Q: The target is a JAB domain-containing protein from Brevibacillus: MFPDLLGEPFGFKHTKTCLDRKVAKRLLAEAKETFPLEYSALLVGHKASITGHIPMPSAHHTTDAFRWDGSAFFQALQIIRQRELQWLGVLHSHPTAPPVPSAADHRGWHYPQLGYWILGLAGDDPELRLYQWEGGSFLERTFQLYDSPLL

The starting minibinder is: MFISPFELLKIFDKFFKILRDLSDSEFTKLMDYMPKVEESMDEDESEEEKIDKLSKKAESYIKKLIKEQ

Predicted starting complex, target first:
């Protein structure tokens, strides 16, 4: 029996969102390799624990929001199901902007179930922030980095 | 086709629970079908028209897969 494809990382009262440190390192490395272009990925795992990611080819349009290659998205859903994982969030990088949701994000991303992760690459120190859409706005949420077994 | 993540979520939000209940074969058929719908879209269609078509085709195909169980 497969789990629900769409997860609920904020739905566990006594469990904080956790991100595997190995995944965080890969996300940062891949985002830096894509710089100065925007990097995007789906974040996957179980319950509130992110254990993996799937990079998403993207394009930036002239006025506002980034876009995903639709075929890549459908392939990603297949991978998530095949690995018996759940989709827990979206990450995209801000090559020069602060790690804060944009006006376009406020107008379009109204999905409280998934985590909205922004990786800021401005300056020497990368900054990763987690947001949840709730009650008509983005609220910043805390998360923990953890070390998984070496496998 | 490059699509707004916001619109992709709107299309699949009502179907994610149903997708859990599809067999591996049915799920694979759906995921192979959706790119074909994208390829069939007219470049002259607005983004709204393309998204609406994708949504309607996904719903129709999911219903077909369930009926064939």
């Amino acid at each position: 029996m497969f789990p629900d494809l769409l997860g609920e990382p904020f739905g566990f009262k006594h469990t904080k969102t956790c991100l595997d440190r190995k995944v965080a390192k890969r996300l940062l490395a891949e985002a830096k390799e894509t710089f100065p272009l925007e990097y995007s990925a789906l974040l996957v795992g179980h319950k509130a624990s992110i254990t993996g990611h799937i990079p998403m080819p993207s394009a930036h349009h002239t006025t506002d929001a980034f876009r995903w290659d639709g075929s890549a998205f459908f392939q990603a859903l297949q991978i998530i199901r095949q690995r018996e994982l759940q989709w827990l969030g979206v990450l995209h990088s801000h090559p020069t902007a602060p790690p804060v949701p944009s006006a376009a994000d406020h107008r379009g991303w109204h999905y409280p179930q998934l985590g909205y992760w922004i990786l800021g690459l401005a300056g020497d120190d990368p900054e990763l922030r987690l947001y949840q859409w709730e009650g008509g706005s983005f609220l910043e949420r805390t998360f923990q980095l953890y070390d998984s077994p070496l496998l | 086709m490059f699509i707004s993540p916001f619109e992709l979520l709107k299309i699949f939000d009502k179907f994610f629970k149903i997708l859990r209940d599809l067999s591996d074969s049915e799920f694979t058929k759906l995921m192979d079908y959706m790119p074909k719908v994208e390829e069939s879209m007219d470049e002259d269609e607005s983004e709204e028209e393309k998204i609406d078509k994708l949504s309607k085709k996904a719903e129709s195909y999911i219903k077909k897969l369930i009926k064939e169980q």

A: All structures and binding outcomes here come from prediction, not measurement.

Q: The first trial makes the binder swaps L8V, L9Q and E47I. In helix 1, L8 touches target F73, and L9 target W87, W109, Y111 and L114; E47 in helix 3 salt-bridges target R67. What's the predicted verdict?

A: Unfavourable, with far weaker binding, so the start remains the reference. V8 adds target W68, but Q9 keeps only Y111 and the salt bridge goes. Polar glutamine probably suits that aromatic patch poorly, though no swap is isolated.

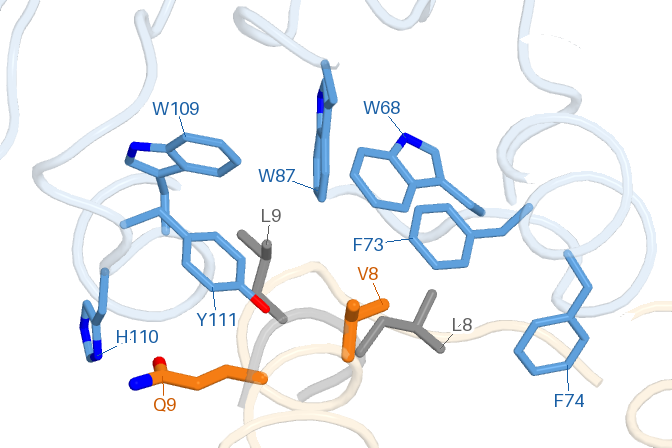
L9Q and L8V near target W68, F73, W87, W109 and Y111, with old side chains gray, new ones orange and target residues blue. Each close-up shows one of several predicted models, with close polar atoms joined by dashes; only those that persist from model to model count as bonds in the text.

Q: In helix 1, D13 hydrogen-bonds to target Y111, and F16 rests on target L5, L6 and W87. D13M with F16R: keep or toss?

A: Keep; predicted binding improves, making this the reference. M13 packs against target L6 and Y111, and R16 salt-bridges target D4. Either the added nonpolar contact or the charge pairing could be responsible.

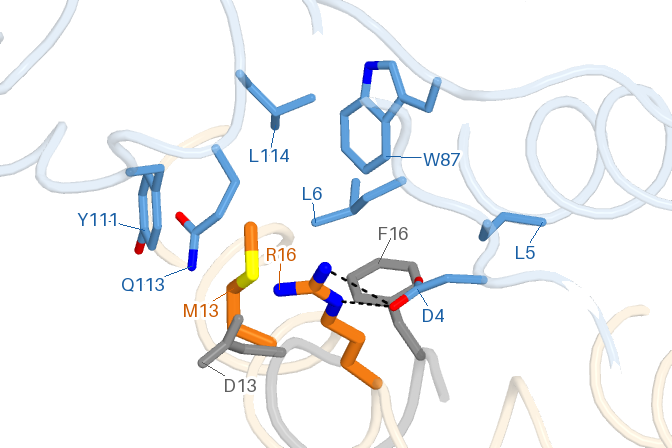
F16R and D13M near target D4, L6 and Y111.

Q: In helix 2, P35 touches target S71 and E39 has no stable partner; E47 pairs with target R67. Might the P35A, E39D, E47D variant bind more poorly?

A: No; predicted binding is similar, and the reference stays. A35 and D47 keep the old contacts. D39 hydrogen-bonds to target S71 but nears the negative D69, effects that may cancel.

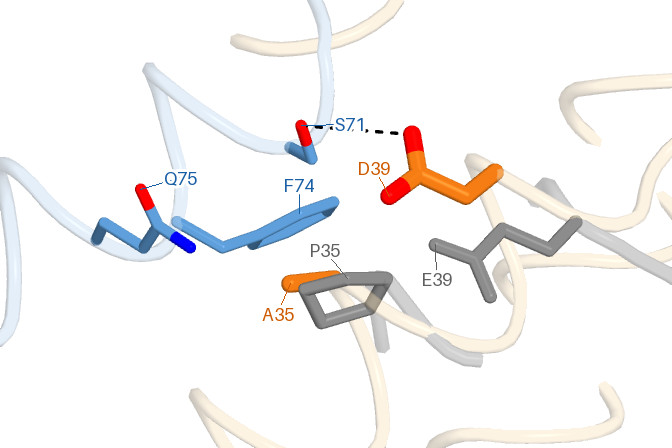
P35A and E39D near target S71, F74 and Q75.

Q: L9 meets target W87, W109 and Y111, R20 in helix 1 meets target P3 and D4, and P35 meets target S71. Following L9I, R20A and P35K, how does the binder compare?

A: It is predicted to bind better and becomes the reference. I9 also reaches target W68, K35 hydrogen-bonds to target Q75, and A20 makes little contact. Fuller aromatic packing and the new bond are both plausible causes.

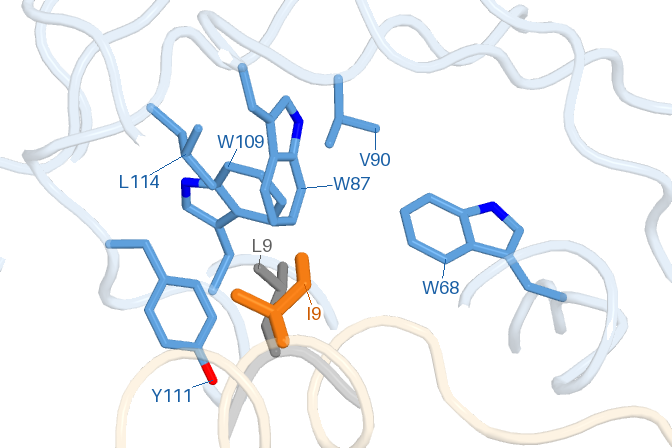
L9I near target W68, W87, W109 and Y111.

Q: F12 in helix 1 lies against target L5, L6, L77 and W87. E38 in helix 2 touches target G70, near the like-charged D69. Say whether F12Y with E38A raises binding.

A: It doesn't; predicted binding is flat, so neither is kept. Y12 hydrogen-bonds to target D4 but leaves L77, perhaps an even trade. A38 removes the like charge without evident benefit.

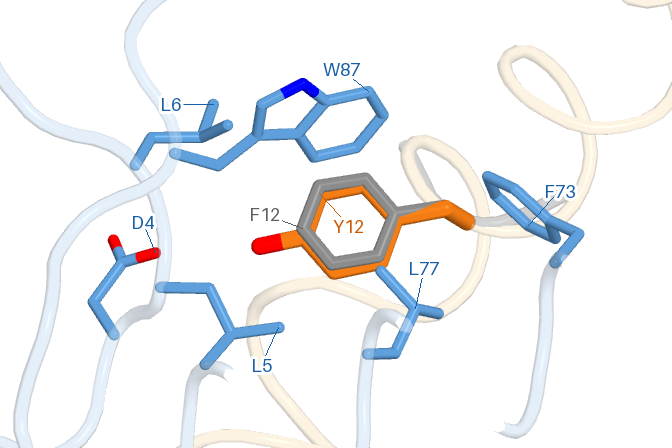
F12Y near target D4, L5, L6, L77 and W87.

Q: F2, in the binder's opening loop, spans target S58, A59 and R67 to D69; D32 in helix 2 grazes target Q78. What's the verdict on F2E with D32L?

A: Neutral. Predicted binding is unchanged, as is the reference. E2 packs less widely but hydrogen-bonds to target A59 and R67, possibly compensating. L32 remains peripheral.

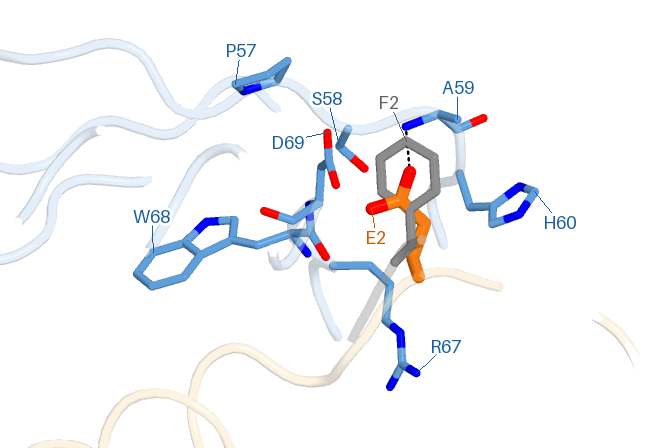
F2E near target S58, A59, R67 and W68.

Q: F6 in helix 1 packs against target A104, D105, G108 and W109. D24 in helix 2 salt-bridges target R81, and E38 touches target G70. F6Y, D24M and E38Y: keep or toss?

A: Either, since predicted binding is unaffected; the reference stays. Y6 hydrogen-bonds to target D105, and Y38 to the G70 backbone. M24 touches target R81 and Q82 without a salt bridge, and binder M1 loses its backbone bonds. Gains and losses may balance.

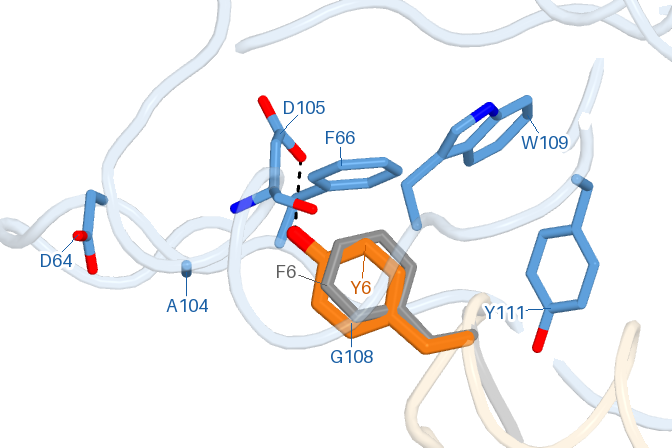
F6Y near target A104, D105, G108 and W109.

Q: K35 hydrogen-bonds to target Q75, and E38 sits near target D69. Might K35H with E38N be expected to bind more poorly?

A: No; binding should be similar, so neither carries forward. H35 keeps the bond to target Q75, and both new residues bond to S71. Such bonds may merely replace ones to water.

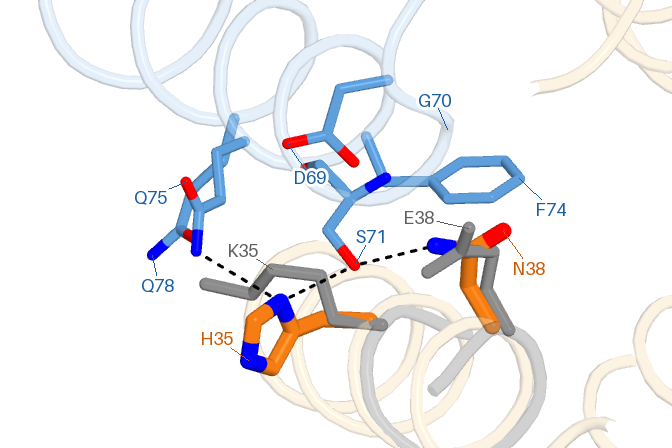
K35H and E38N near target D69, S71 and Q75.

Q: M1 in the opening loop makes backbone bonds with target D69 and G70, I9 sits among the target's aromatics, and M34 in helix 2 touches target F74. How does the binder compare after M1Q, I9V and M34W?

A: It is predicted to bind worse, and the reference stands. Q1 loses target D69 and V9 loses W68, while tryptophan finds nothing beyond F74. Lost contacts or added bulk could be responsible.

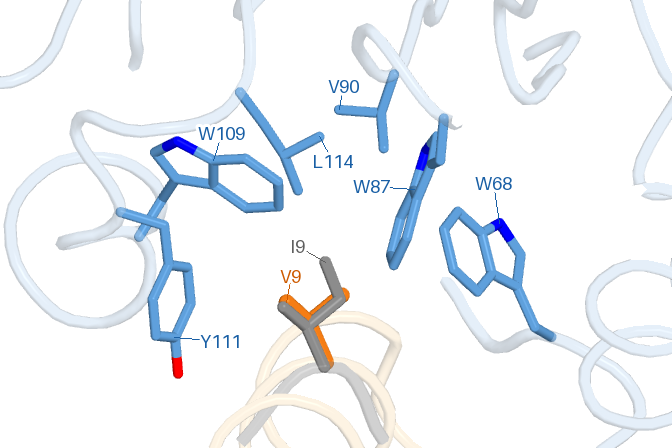
I9V near target W68, W87, W109 and Y111.

Q: L8 touches target W68 and F73, and M13 touches target L6, Y111, Q113 and L114. Say whether L8V with M13W raises binding.

A: It doesn't; it lowers predicted binding, so both are dropped. Each position keeps its partners, but binder R16 loses its salt bridge to target D4. The bulky tryptophan may displace it, or valine may fit less well.

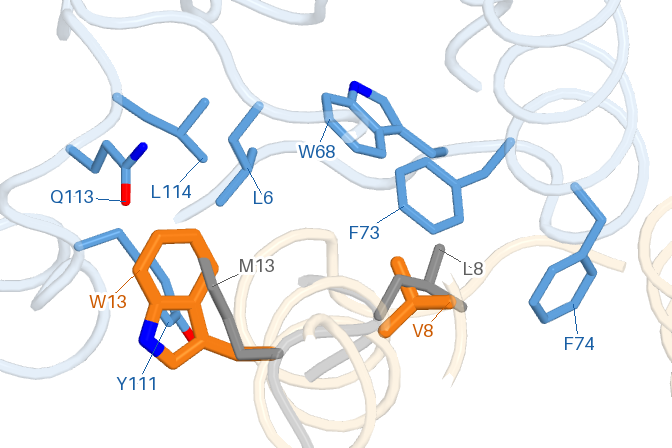
M13W and L8V near target L6, W68, F73 and Y111.

Q: P5 in helix 1 rests on target F66, R67 and W68, while R16 and D24 salt-bridge target D4 and R81. What's the verdict on P5F, R16L and D24M?

A: Unfavourable, with far weaker predicted binding; none is kept. F5 reaches target H92, W109 and Y116, but both salt bridges vanish. D24M was tolerated in another combination, so suspicion falls more on the lost arginine or the large ring.

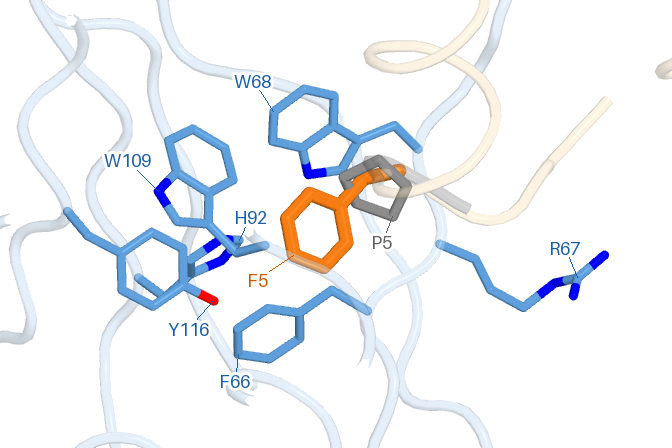
P5F near target F66, W68, H92, W109 and Y116.

Q: D24 pairs with target R81, and M31 in helix 2 packs against target F74, L77 and Q78. D24E with M31S: keep or toss?

A: Toss; predicted binding worsens sharply. E24 touches target Q82 and misses the salt bridge, while S31 hardly reaches the target. Small, polar serine probably leaves a hydrophobic patch uncovered, though both swaps may contribute.

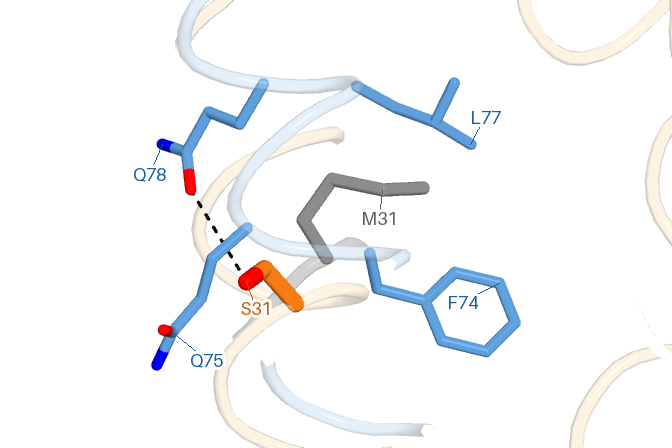
M31S near target F74, L77 and Q78.

Q: I3 in the opening loop bonds backbone to backbone with target W68, L8 touches target W68 and F73, and E47 pairs with target R67. Might I3M, L8V and E47L bind more poorly?

A: Yes, poorer binding is expected, and the reference stays. M3 keeps the backbone bond and V8 its partners, but L47 loses the target altogether. The missing salt bridge may matter, although L8V is also a recurring companion of weaker predictions.

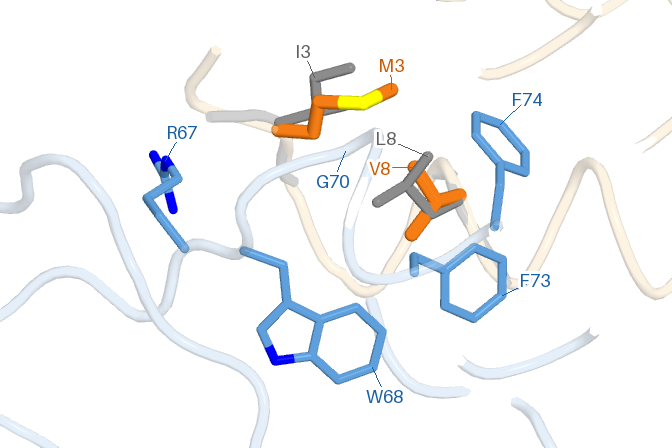
L8V and I3M near target W68, G70 and F73.

Q: F12 and M13 both touch target L6, among other residues, and D24 pairs with target R81. Following F12M, M13L and D24A, how does the binder compare?

A: It is predicted to bind worse, so the reference holds. M12 leaves target L6, L13 leaves Q113 and L114, and A24 cannot form the salt bridge. Thinner packing and lost charge pairing may add up.

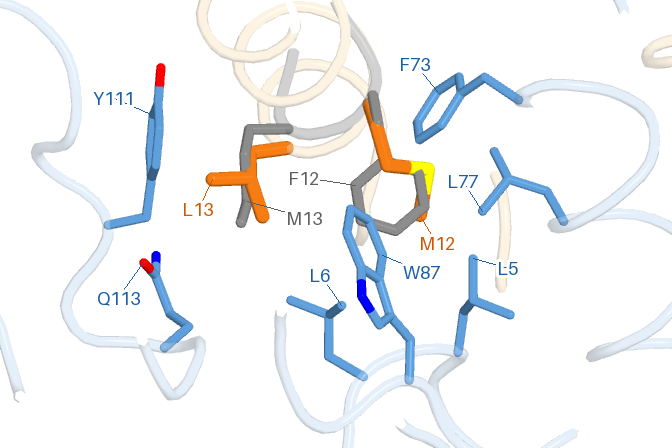
F12M and M13L near target L5, L6, Y111 and Q113.

Q: P5 rests on target F66 to W68, F12 on target L5, L6, L77 and W87, and D24 on target R81. Say whether P5V, F12L and D24S raise binding.

A: They don't; they lower predicted binding and are dropped. V5 and L12 keep their partners, but S24 scarcely reaches target R81. Beyond that lost salt bridge, leucine may fill position 12 less well than a ring.

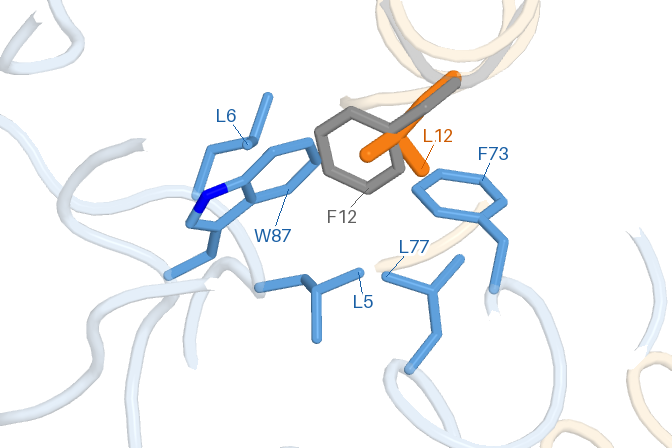
F12L near target L5, L6, L77 and W87.

Q: M1 and I3 hold target W68, D69 and G70 through backbone bonds. What's the verdict on M1I with I3L?

A: Neutral, with predicted binding and the reference unchanged. I1 and L3 preserve those bonds, which presumably depend little on the side chains.

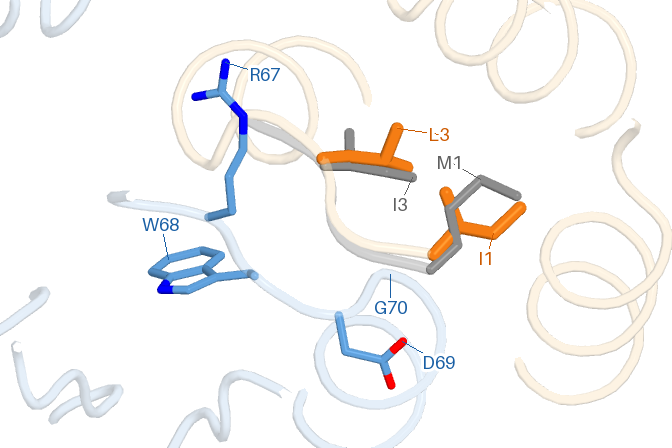
M1I and I3L near target W68, D69 and G70.

Q: P5 touches target F66 to W68, K10 in helix 1 grazes target Y111, and E38 touches target G70. P5K, K10R and E38A: keep or toss?

A: Either; predicted binding is unaffected, so the reference stays. K5 hydrogen-bonds to target Y116, R10 remains marginal, and A38 adds target F74. Lysine's long carbon chain may replace proline's packing.

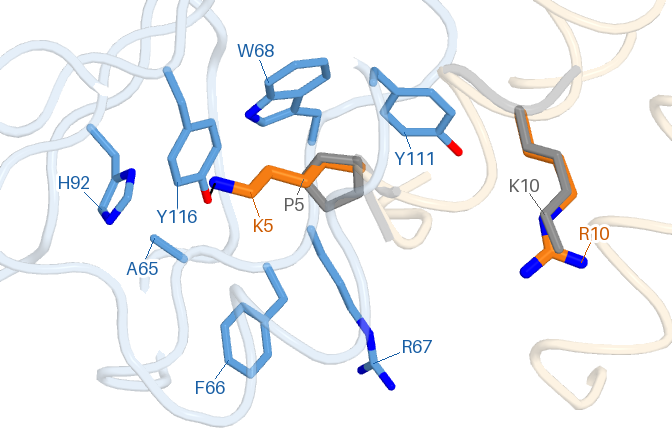
P5K and K10R near target F66, W68, Y111 and Y116.

Q: Binder F2 and P5 both touch target R67 and W68. Might F2Y with P5L bind more poorly?

A: No; binding should be similar, and neither is adopted. Y2 keeps the same partners, and L5 trades target R67 for W109. Proline itself seems dispensable.

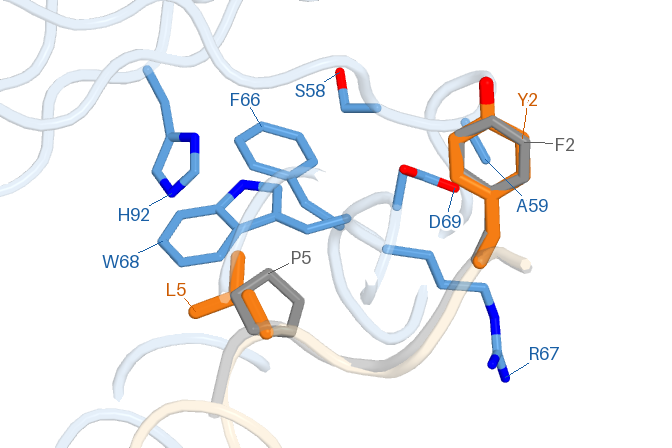
F2Y and P5L near target S58, F66, R67 and W68.

Q: Binder F2 spans target S58, A59 and R67 to D69, and I9 touches target W68, W87, W109 and Y111. How does the binder compare following F2L and I9V?

A: It is predicted to bind comparably, leaving the reference in place. L2 retains only target S58 and R67, suggesting the ring is unnecessary. V9 keeps all its partners this time, so valine alone is unlikely to explain the earlier decline with M1Q and M34W.

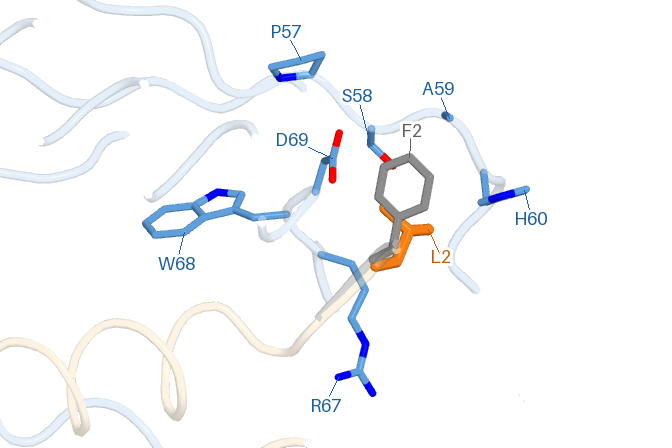
F2L near target S58, A59 and R67.

Q: Which design is best overall?

A: The one carrying L9I, D13M, F16R, R20A and P35K, predicted to bind far better than the start: MFISPFELIKIFMKFRKILADLSDSEFTKLMDYMKKVEESMDEDESEEEKIDKLSKKAESYIKKLIKEQ

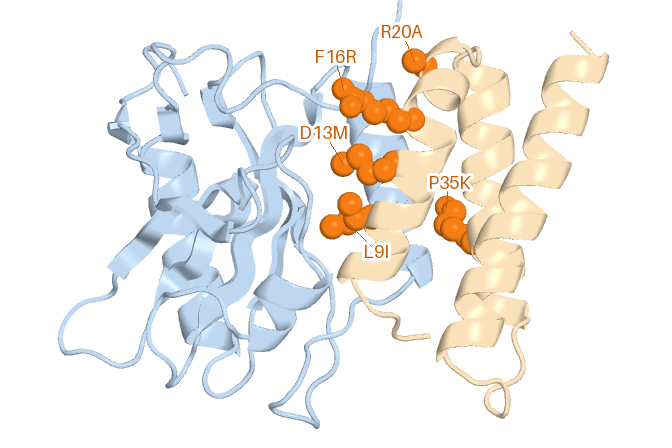
The final complex, with the target pale blue, the binder pale orange and changed side chains as orange spheres.

Q: What does this target want from a binder?

A: The predictions favor a hydrophobic core with charge pairs at its edges, though grouped swaps make each assignment an inference. On helix 1, that means leucine at 8, a branched nonpolar residue at 9 for target W87, W109 and Y111, aromatic rings at 6 and 12, and methionine at 13. On helix 2, M31 covers target F74 and L77, and position 35 offers a hydrogen bond to target Q75.

Around these, binder R16, D24 and an acid at 47 pair with target D4, R81 and R67, although the bridge from 24 can sometimes be spared. The opening loop binds largely through its backbone, and positions 2 and 38 accept varied side chains.

The predictions argue against small or polar replacements at 8, 9 and 31, removing several salt bridges together, and large rings at 5, 13 and 34. Extra hydrogen bonds at the rim often bring no predicted gain.